Designing a nanobody against a Bacteroidota fibronectin type III domain-containing protein

The target is a fibronectin type III domain-containing protein from Bacteroidota, possibly one domain of it: MNVPGNNLGLSEVRVFGKGYGEKPSQVKGFDVNRQTDRRDVGFSWKPVKGAQGYNIRWGIAPDKLYQSWLLYEVDDHFMRNLDRDTKYYFTIEAFNENGISEKSEIVEVR

Starting nanobody, numbered sequentially along the chain: DVQLVESGGGVVQPGGSLRLSCVASGYTSSIFTMGWYRQAPGKEREKVAHIFSSGGANYADSAKGRFTISRDESKNTVYLQMNSLRPEDTAAYYCRAGVTDYNRRYWGQGTLVTVSS

Modelled complex:
Amino acid sequence: MNVPGNNLGLSEVRVFGKGYGEKPSQVKGFDVNRQTDRRDVGFSWKPVKGAQGYNIRWGIAPDKLYQSWLLYEVDDHFMRNLDRDTKYYFTIEAFNENGISEKSEIVEVR
Amino acid sequence: DVQLVESGGGVVQPGGSLRLSCVASGYTSSIFTMGWYRQAPGKEREKVAHIFSSGGANYADSAKGRFTISRDESKNTVYLQMNSLRPEDTAAYYCRAGVTDYNRRYWGQGTLVTVSS
């Protein structure tokens, strides 16, 4: 998402009312599951009204979710090539031109 | 490609039950998730339940405790058992499959559920 150029007055307005609409609400029902091949992970969630897309954030510790995977106009996703024996932590945010939702609860995948 | 065919819809009285079926055919080994969605007249389509091919299932709040999604391991078929049906459950119900190949998604044509006295 590109944000237009910055100045103090416009930046202040844009922080509170970007694009004259509301940012998406927090994603609910974020379900994350290892597949039959444990190197694979499936994701599913409840789509959020007004969301343009979603960002799955993930990593190997709950306070280090540094990886990011952007998705557009979907409510499920398949990810492969993870380590079969490593715990991973996942969260998801919804976004549109007005902003980014709060992240979901973090899901631990063993 | 995957093809999905729903069945089991119909007219039922409040408090009744229906079981929807969705049969997948084609390149079904690539399916990692299947789910049920519904769309009532004048409303947006909503996700009702999903199940991973590995077995995990989850439900929308409106469905919890009344609906059960299940999968027949051997037949690429997903069911939605709907109990304690109410007029607000009236909708077209659609099956969706997500596949591993390029994360493609497929929809069925839908089956109509009407709950009315």

Every structure and binding outcome here comes from computation, and none has been measured.

1. The first variant is F52D+N58R. In the binder's CDR2, F52 lies across target D31, N33, G42, F43 and S44, while N58 grazes target D31. The variant scores below the starting design, which remains the template. R58 makes a salt bridge with target D31, but D52 only brushes target N33 and Q35. The new charge pair probably cannot make up for losing a broad ring against these strands.

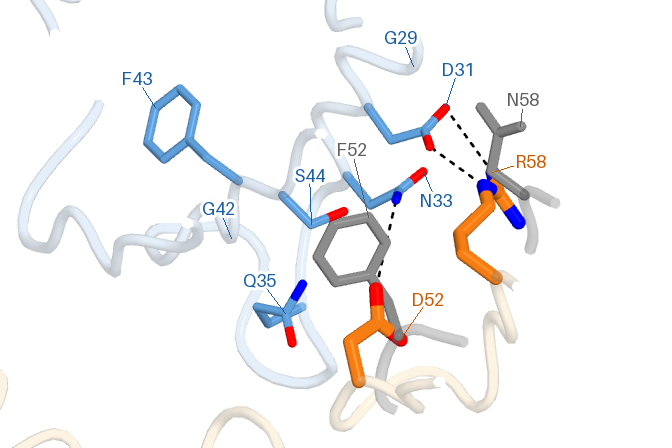
F52D+N58R near target D31, N33 and S44, with old side chains gray, new ones orange and target residues blue. In every panel, a dashed line is a polar contact in that particular model; the discussion ignores those that don't recur across predictions.

2. F32V+N58H changes F32 in CDR1, which rests against target G42, H77 and F78, and N58 beside target D31. It is predicted to bind worse than the template. V32 keeps only target F78, and H58 skims target N33 and S44. The binder shifts, and its K47 loses hydrogen bonds to target S44 and W45. Valine may be too small to preserve the original seating.

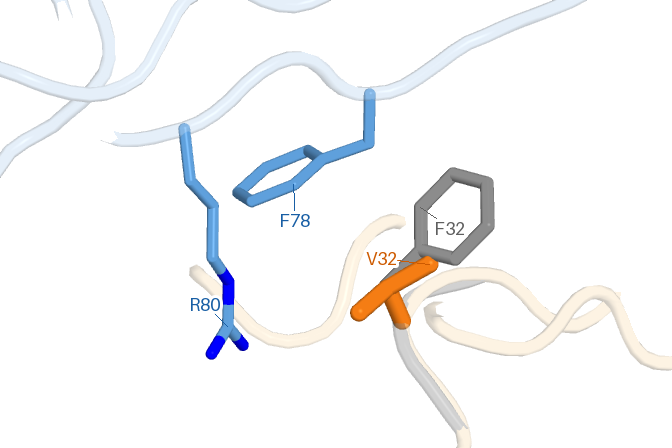
F32V near target F78 and R80, with the old binder laid onto the new pose.

3. F32V+T100D pairs the same valine with a change in CDR3, where T100, like F32, touches target F78. This variant is inferior by the score. D100 forms a salt bridge with target R80, but V32 again reaches only F78, the pose moves, and binder K47 loses the same hydrogen bonds. The repeated pattern points toward F32V, though neither variant isolates it.

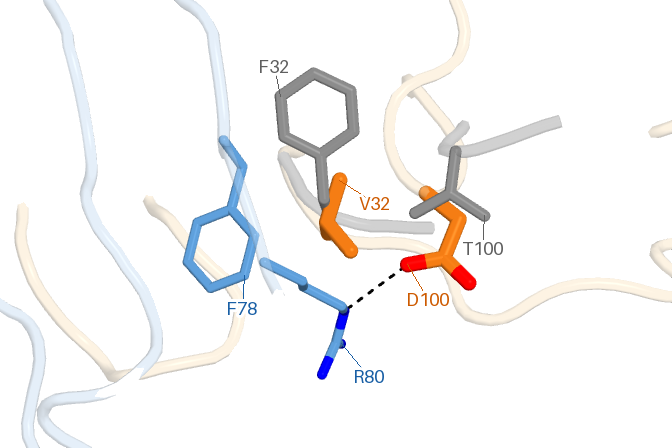
F32V+T100D beside target F78 and R80, with the old binder overlaid on the new pose.

4. F32K+R105F replaces the ring against target G42, H77 and F78, together with a CDR3 arginine that touches target V74 and holds D76 through a salt bridge and a backbone hydrogen bond. By the model, it is far less likely to bind. No reliable pose emerges, so the new contacts are unknown. Plausibly, lysine is a poor substitute for ring packing, and phenylalanine cannot complement an acid.

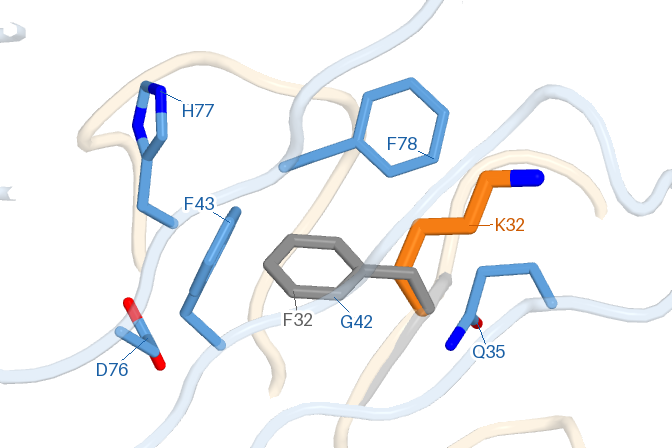
F32K near target G42, H77 and F78, with the variant laid onto the template's pose.

5. G98K+N103G alters CDR3 twice. G98 lightly touches target D76, while N103 sits against target H77 and F78, hydrogen bonding to the histidine and the F78 backbone. The variant scores far below the template, and its placement is uncertain. Glycine removes the amide and may loosen the loop, while lysine may not fit where glycine does.

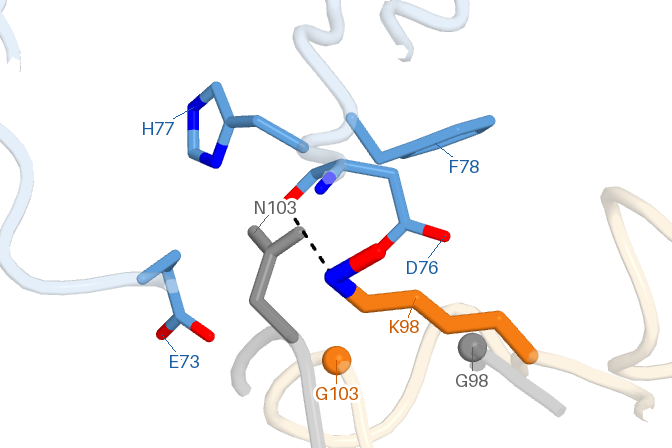
G98K+N103G with target D76, H77 and F78.

6. In T33Y+S54R, the outgoing T33 contacts target D76, and S54 touches target Q35 and hydrogen bonds to the R34 backbone. Predicted binding is much worse. There is no dependable complex to inspect, but both replacements are considerably larger, so crowding at either site is a reasonable guess.

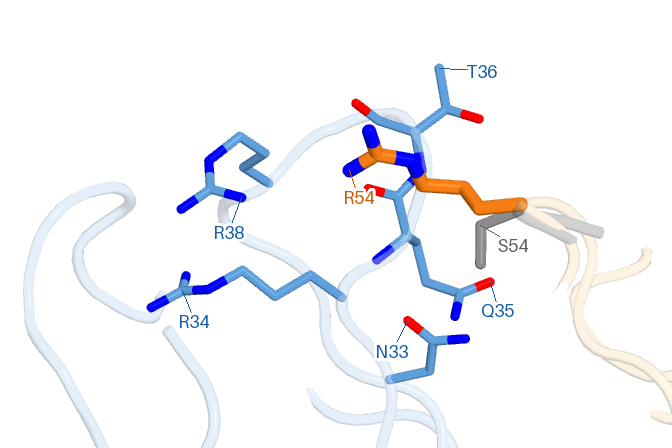
S54R near target R34, Q35 and R38, with the variant placed in the template's pose.

7. F52W+S54T changes the ring covering target D31, N33, G42, F43 and S44, and the serine beside target R34 and Q35. It scores above the template and takes its place. W52 keeps the packing and adds a hydrogen bond to target D31. T54 stays against target Q35 and bonds to N33 instead of the R34 backbone. Tryptophan likely suits this partly polar surface because it combines a flat face with an NH donor, although either change could supply the gain.

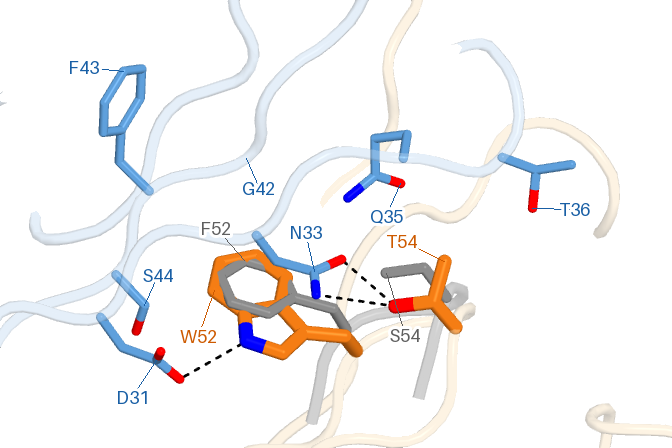
F52W+S54T against target D31, N33, Q35 and S44.

8. On the new template, F32R+R96S replaces the ring against target G42, H77 and F78, and the CDR3 arginine that forms salt bridges with target D75 and D76. The result is far inferior by the score. The model cannot place the binder with confidence, perhaps because aromatic packing and charge pairing disappear together.

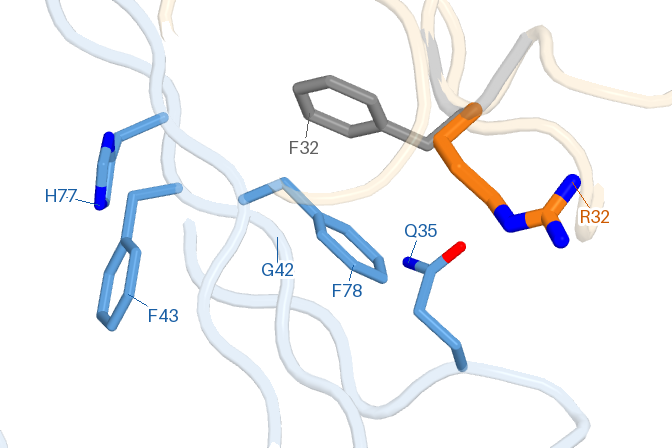
F32R near target G42, H77 and F78, with the variant overlaid on the template's pose.

9. R96H+N103L changes the partner of target D75 and D76, and the asparagine bonded to target H77 and F78. It is less likely to bind, by the model. H96 hydrogen bonds to target D76 but makes neither salt bridge, and L103 has no lasting contact. Histidine is shorter and mostly neutral, and leucine's side chain cannot hydrogen bond, which may together explain the drop.

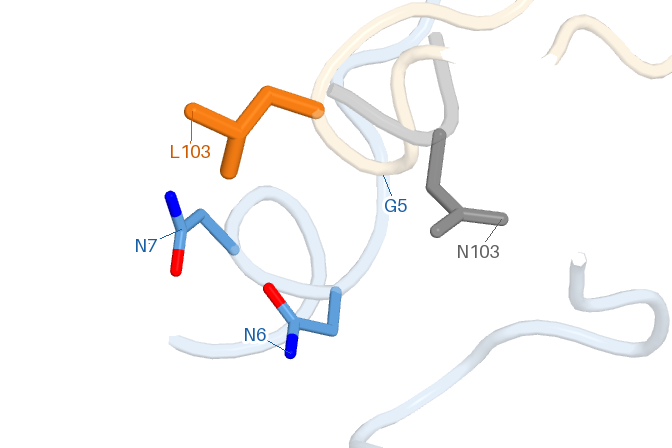
N103L with target G5, N6 and N7, the old binder being laid onto the new pose.

10. T33W+R105Y puts aromatic rings at T33, now only grazing target D76, and at R105, which engages target V74 and D76. The variant scores far below the template. W33 presses against target D76 and hydrogen bonds to it, while Y105 retains only V74. Binder K47 also loses its bonds to target D75, and binder N103 its hydrogen bond to target H77. Added ring contact seems a poor trade for charge pairing at this acidic patch.

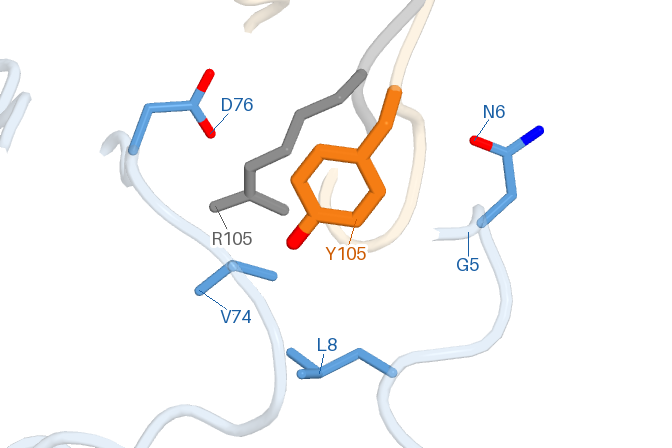
R105Y near target V74 and D76, with the old binder superimposed on the new pose.

11. W52I+R105N replaces the tryptophan spanning the target strands around D31 and S44, and the arginine paired with target D76. It is predicted to bind far worse, and no trustworthy pose results. Isoleucine probably cannot cover the same surface, while asparagine lacks arginine's reach and charge.

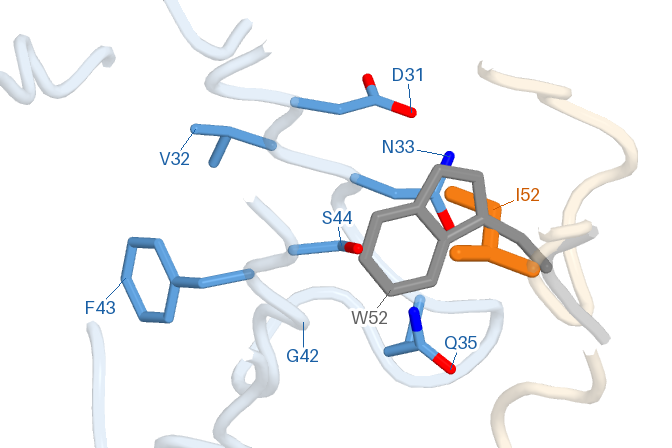
W52I near target D31, N33 and S44, with the variant set in the template's pose.

12. S53V+R96W changes a CDR2 serine that hydrogen bonds to target Q35, and the arginine bridging target D75 and D76. By the score, it is greatly inferior. V53 hardly reaches target Q35, W96 leans on D76 without a salt bridge, and binder Y37 loses its packing against target D75. Both sites appear to need polar partners more than hydrophobic bulk.

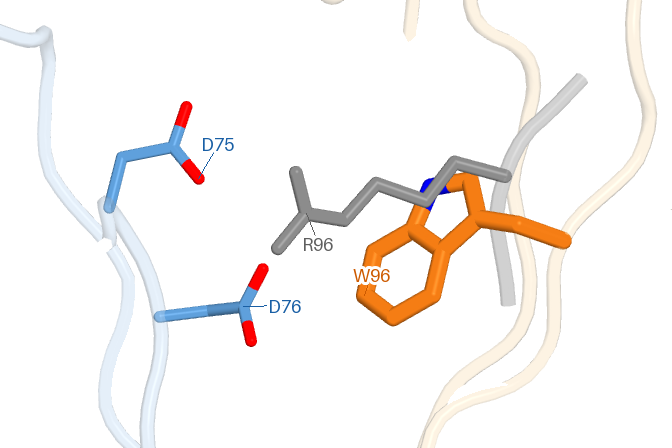
R96W beside target D75 and D76.

13. T33I+A57T changes T33, in faint contact with target D76, and A57, a CDR2 residue with no consistent target contact. It is predicted to bind better and becomes the template. I33 now packs against target D76, while T57 still makes no stable contact. Isoleucine may fill a small gap without the disruption that tyrosine or tryptophan could cause, though an indirect contribution from T57 is also possible.

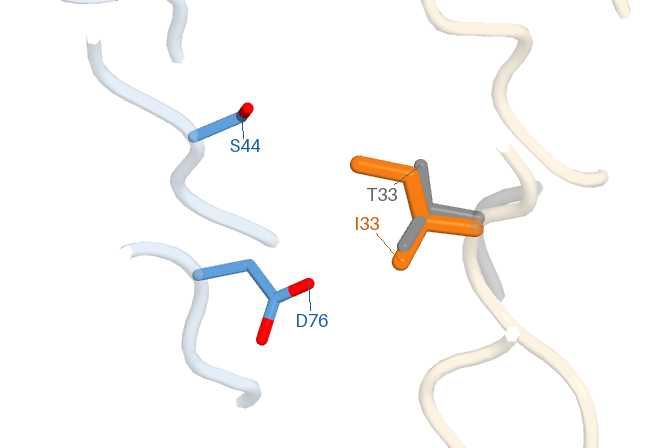
T33I with target S44 and D76.

14. In T54V+D101N, the outgoing T54 hydrogen bonds to target N33 and touches Q35, whereas D101 in CDR3 has no regular target partner. The variant is much less likely to bind, by the model. V54 contacts target Q35 and T36 but loses the hydrogen bond, and N101 remains unengaged. Valine is nearly threonine's shape, so the missing hydroxyl is a suspect, but the contacts do not fully explain such a large drop.

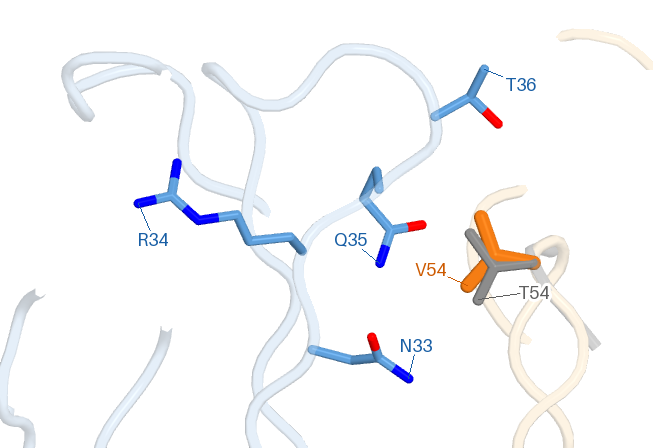
T54V beside target N33, Q35 and T36.

15. T54S+T57A restores two starting residues, replacing T54 at target N33 and Q35, and T57, which has no persistent contact. It scores below the template. S54 keeps the hydrogen bond to target N33 but no longer packs against Q35, and A57 gains no contact. The methyl group of T54 may provide useful packing, or T57 may support the loop.

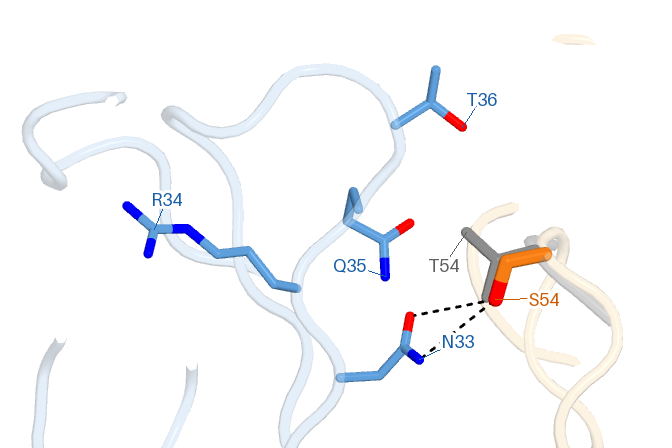
T54S near target N33, R34 and Q35.

16. W52Q+R105T puts smaller polar residues in place of the ring over target D31 through S44's neighboring strand, and the arginine at target V74 and D76. Predicted binding is far worse. Q52 hydrogen bonds to target N33 and S44 without the broad packing, and T105 loses steady contact. Binder H50 also lets go of target D31, and binder K47 loses its bond to target S44. The new hydrogen bonds apparently cannot replace the lost ring and salt bridge.

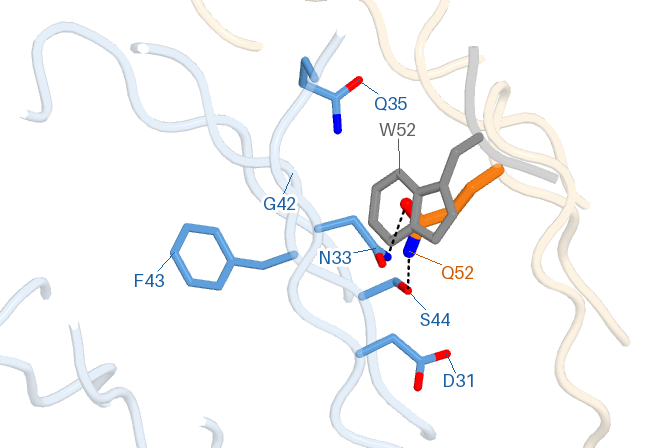
W52Q with target D31, N33 and S44.

17. W52F+R105P returns phenylalanine to the site where tryptophan bonds to target D31, and replaces the arginine at target V74 and D76 with proline. It is inferior to the template by the score. F52 covers target D31, N33, G42 and F43 without the hydrogen bond, P105 finds no stable partner, and binder N103 loses some of its hold on target H77 and F78. The decline is milder than with I52 or Q52, suggesting that a ring helps, although the accompanying changes at 105 differ.

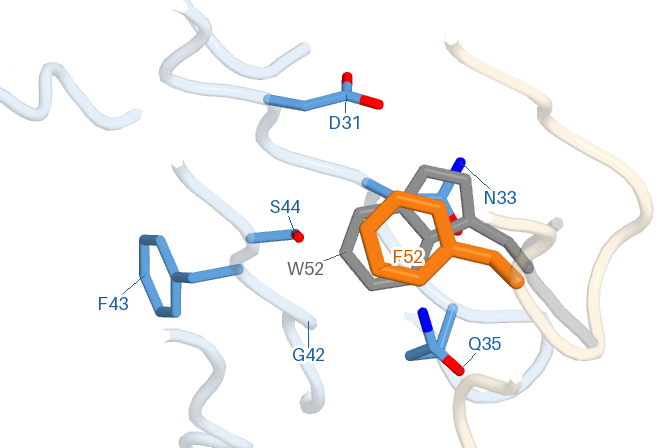
W52F against target D31, N33, G42 and F43.

The best design overall is variant 13, which carries T33I+F52W+S54T+A57T, scores far above the start and has a confidently predicted interface.

Its sequence is: DVQLVESGGGVVQPGGSLRLSCVASGYTSSIFIMGWYRQAPGKEREKVAHIWSTGGTNYADSAKGRFTISRDESKNTVYLQMNSLRPEDTAAYYCRAGVTDYNRRYWGQGTLVTVSS

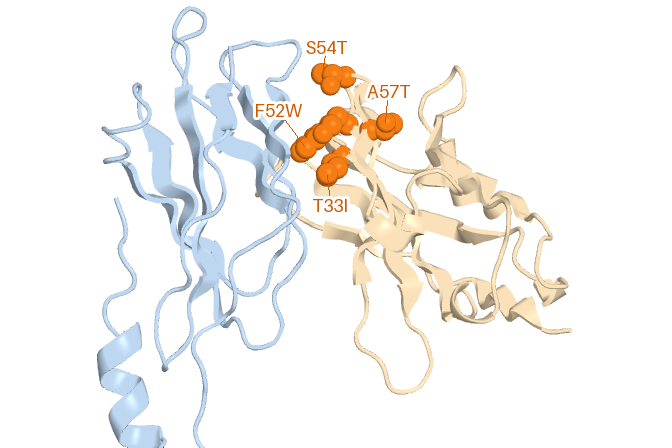
The whole final complex, with the target pale blue, the binder pale orange and side chains that differ from the start as orange spheres.

Against this target, the predictions favor aromatic faces on the strands and positive charges at the acidic patch. Since changes always come in pairs, individual preferences are inferences. Binder position 52 appears best served by tryptophan, which covers target D31, N33, G42, F43 and S44 and donates a hydrogen bond. Position 32 favors phenylalanine against target G42, H77 and F78. Arginines at 96 and 105 supply the charge, the first pairing with target D75 and D76 and the second with D76.

Around these, the predictions favor compact residues: isoleucine at 33 against target D76, serine at 53 and threonine at 54 for target Q35 and N33, and asparagine at 103 for target H77 and F78. Binder Y37, K47 and H50 add hydrogen bonds but are never varied. The predictions disfavor variants that remove the rings at 32 or 52, give up either arginine, strip the hydrogen-bonding groups from 53, 54 or 103, or put large aromatics at 33, even when a new salt bridge or hydrogen bond appears in exchange.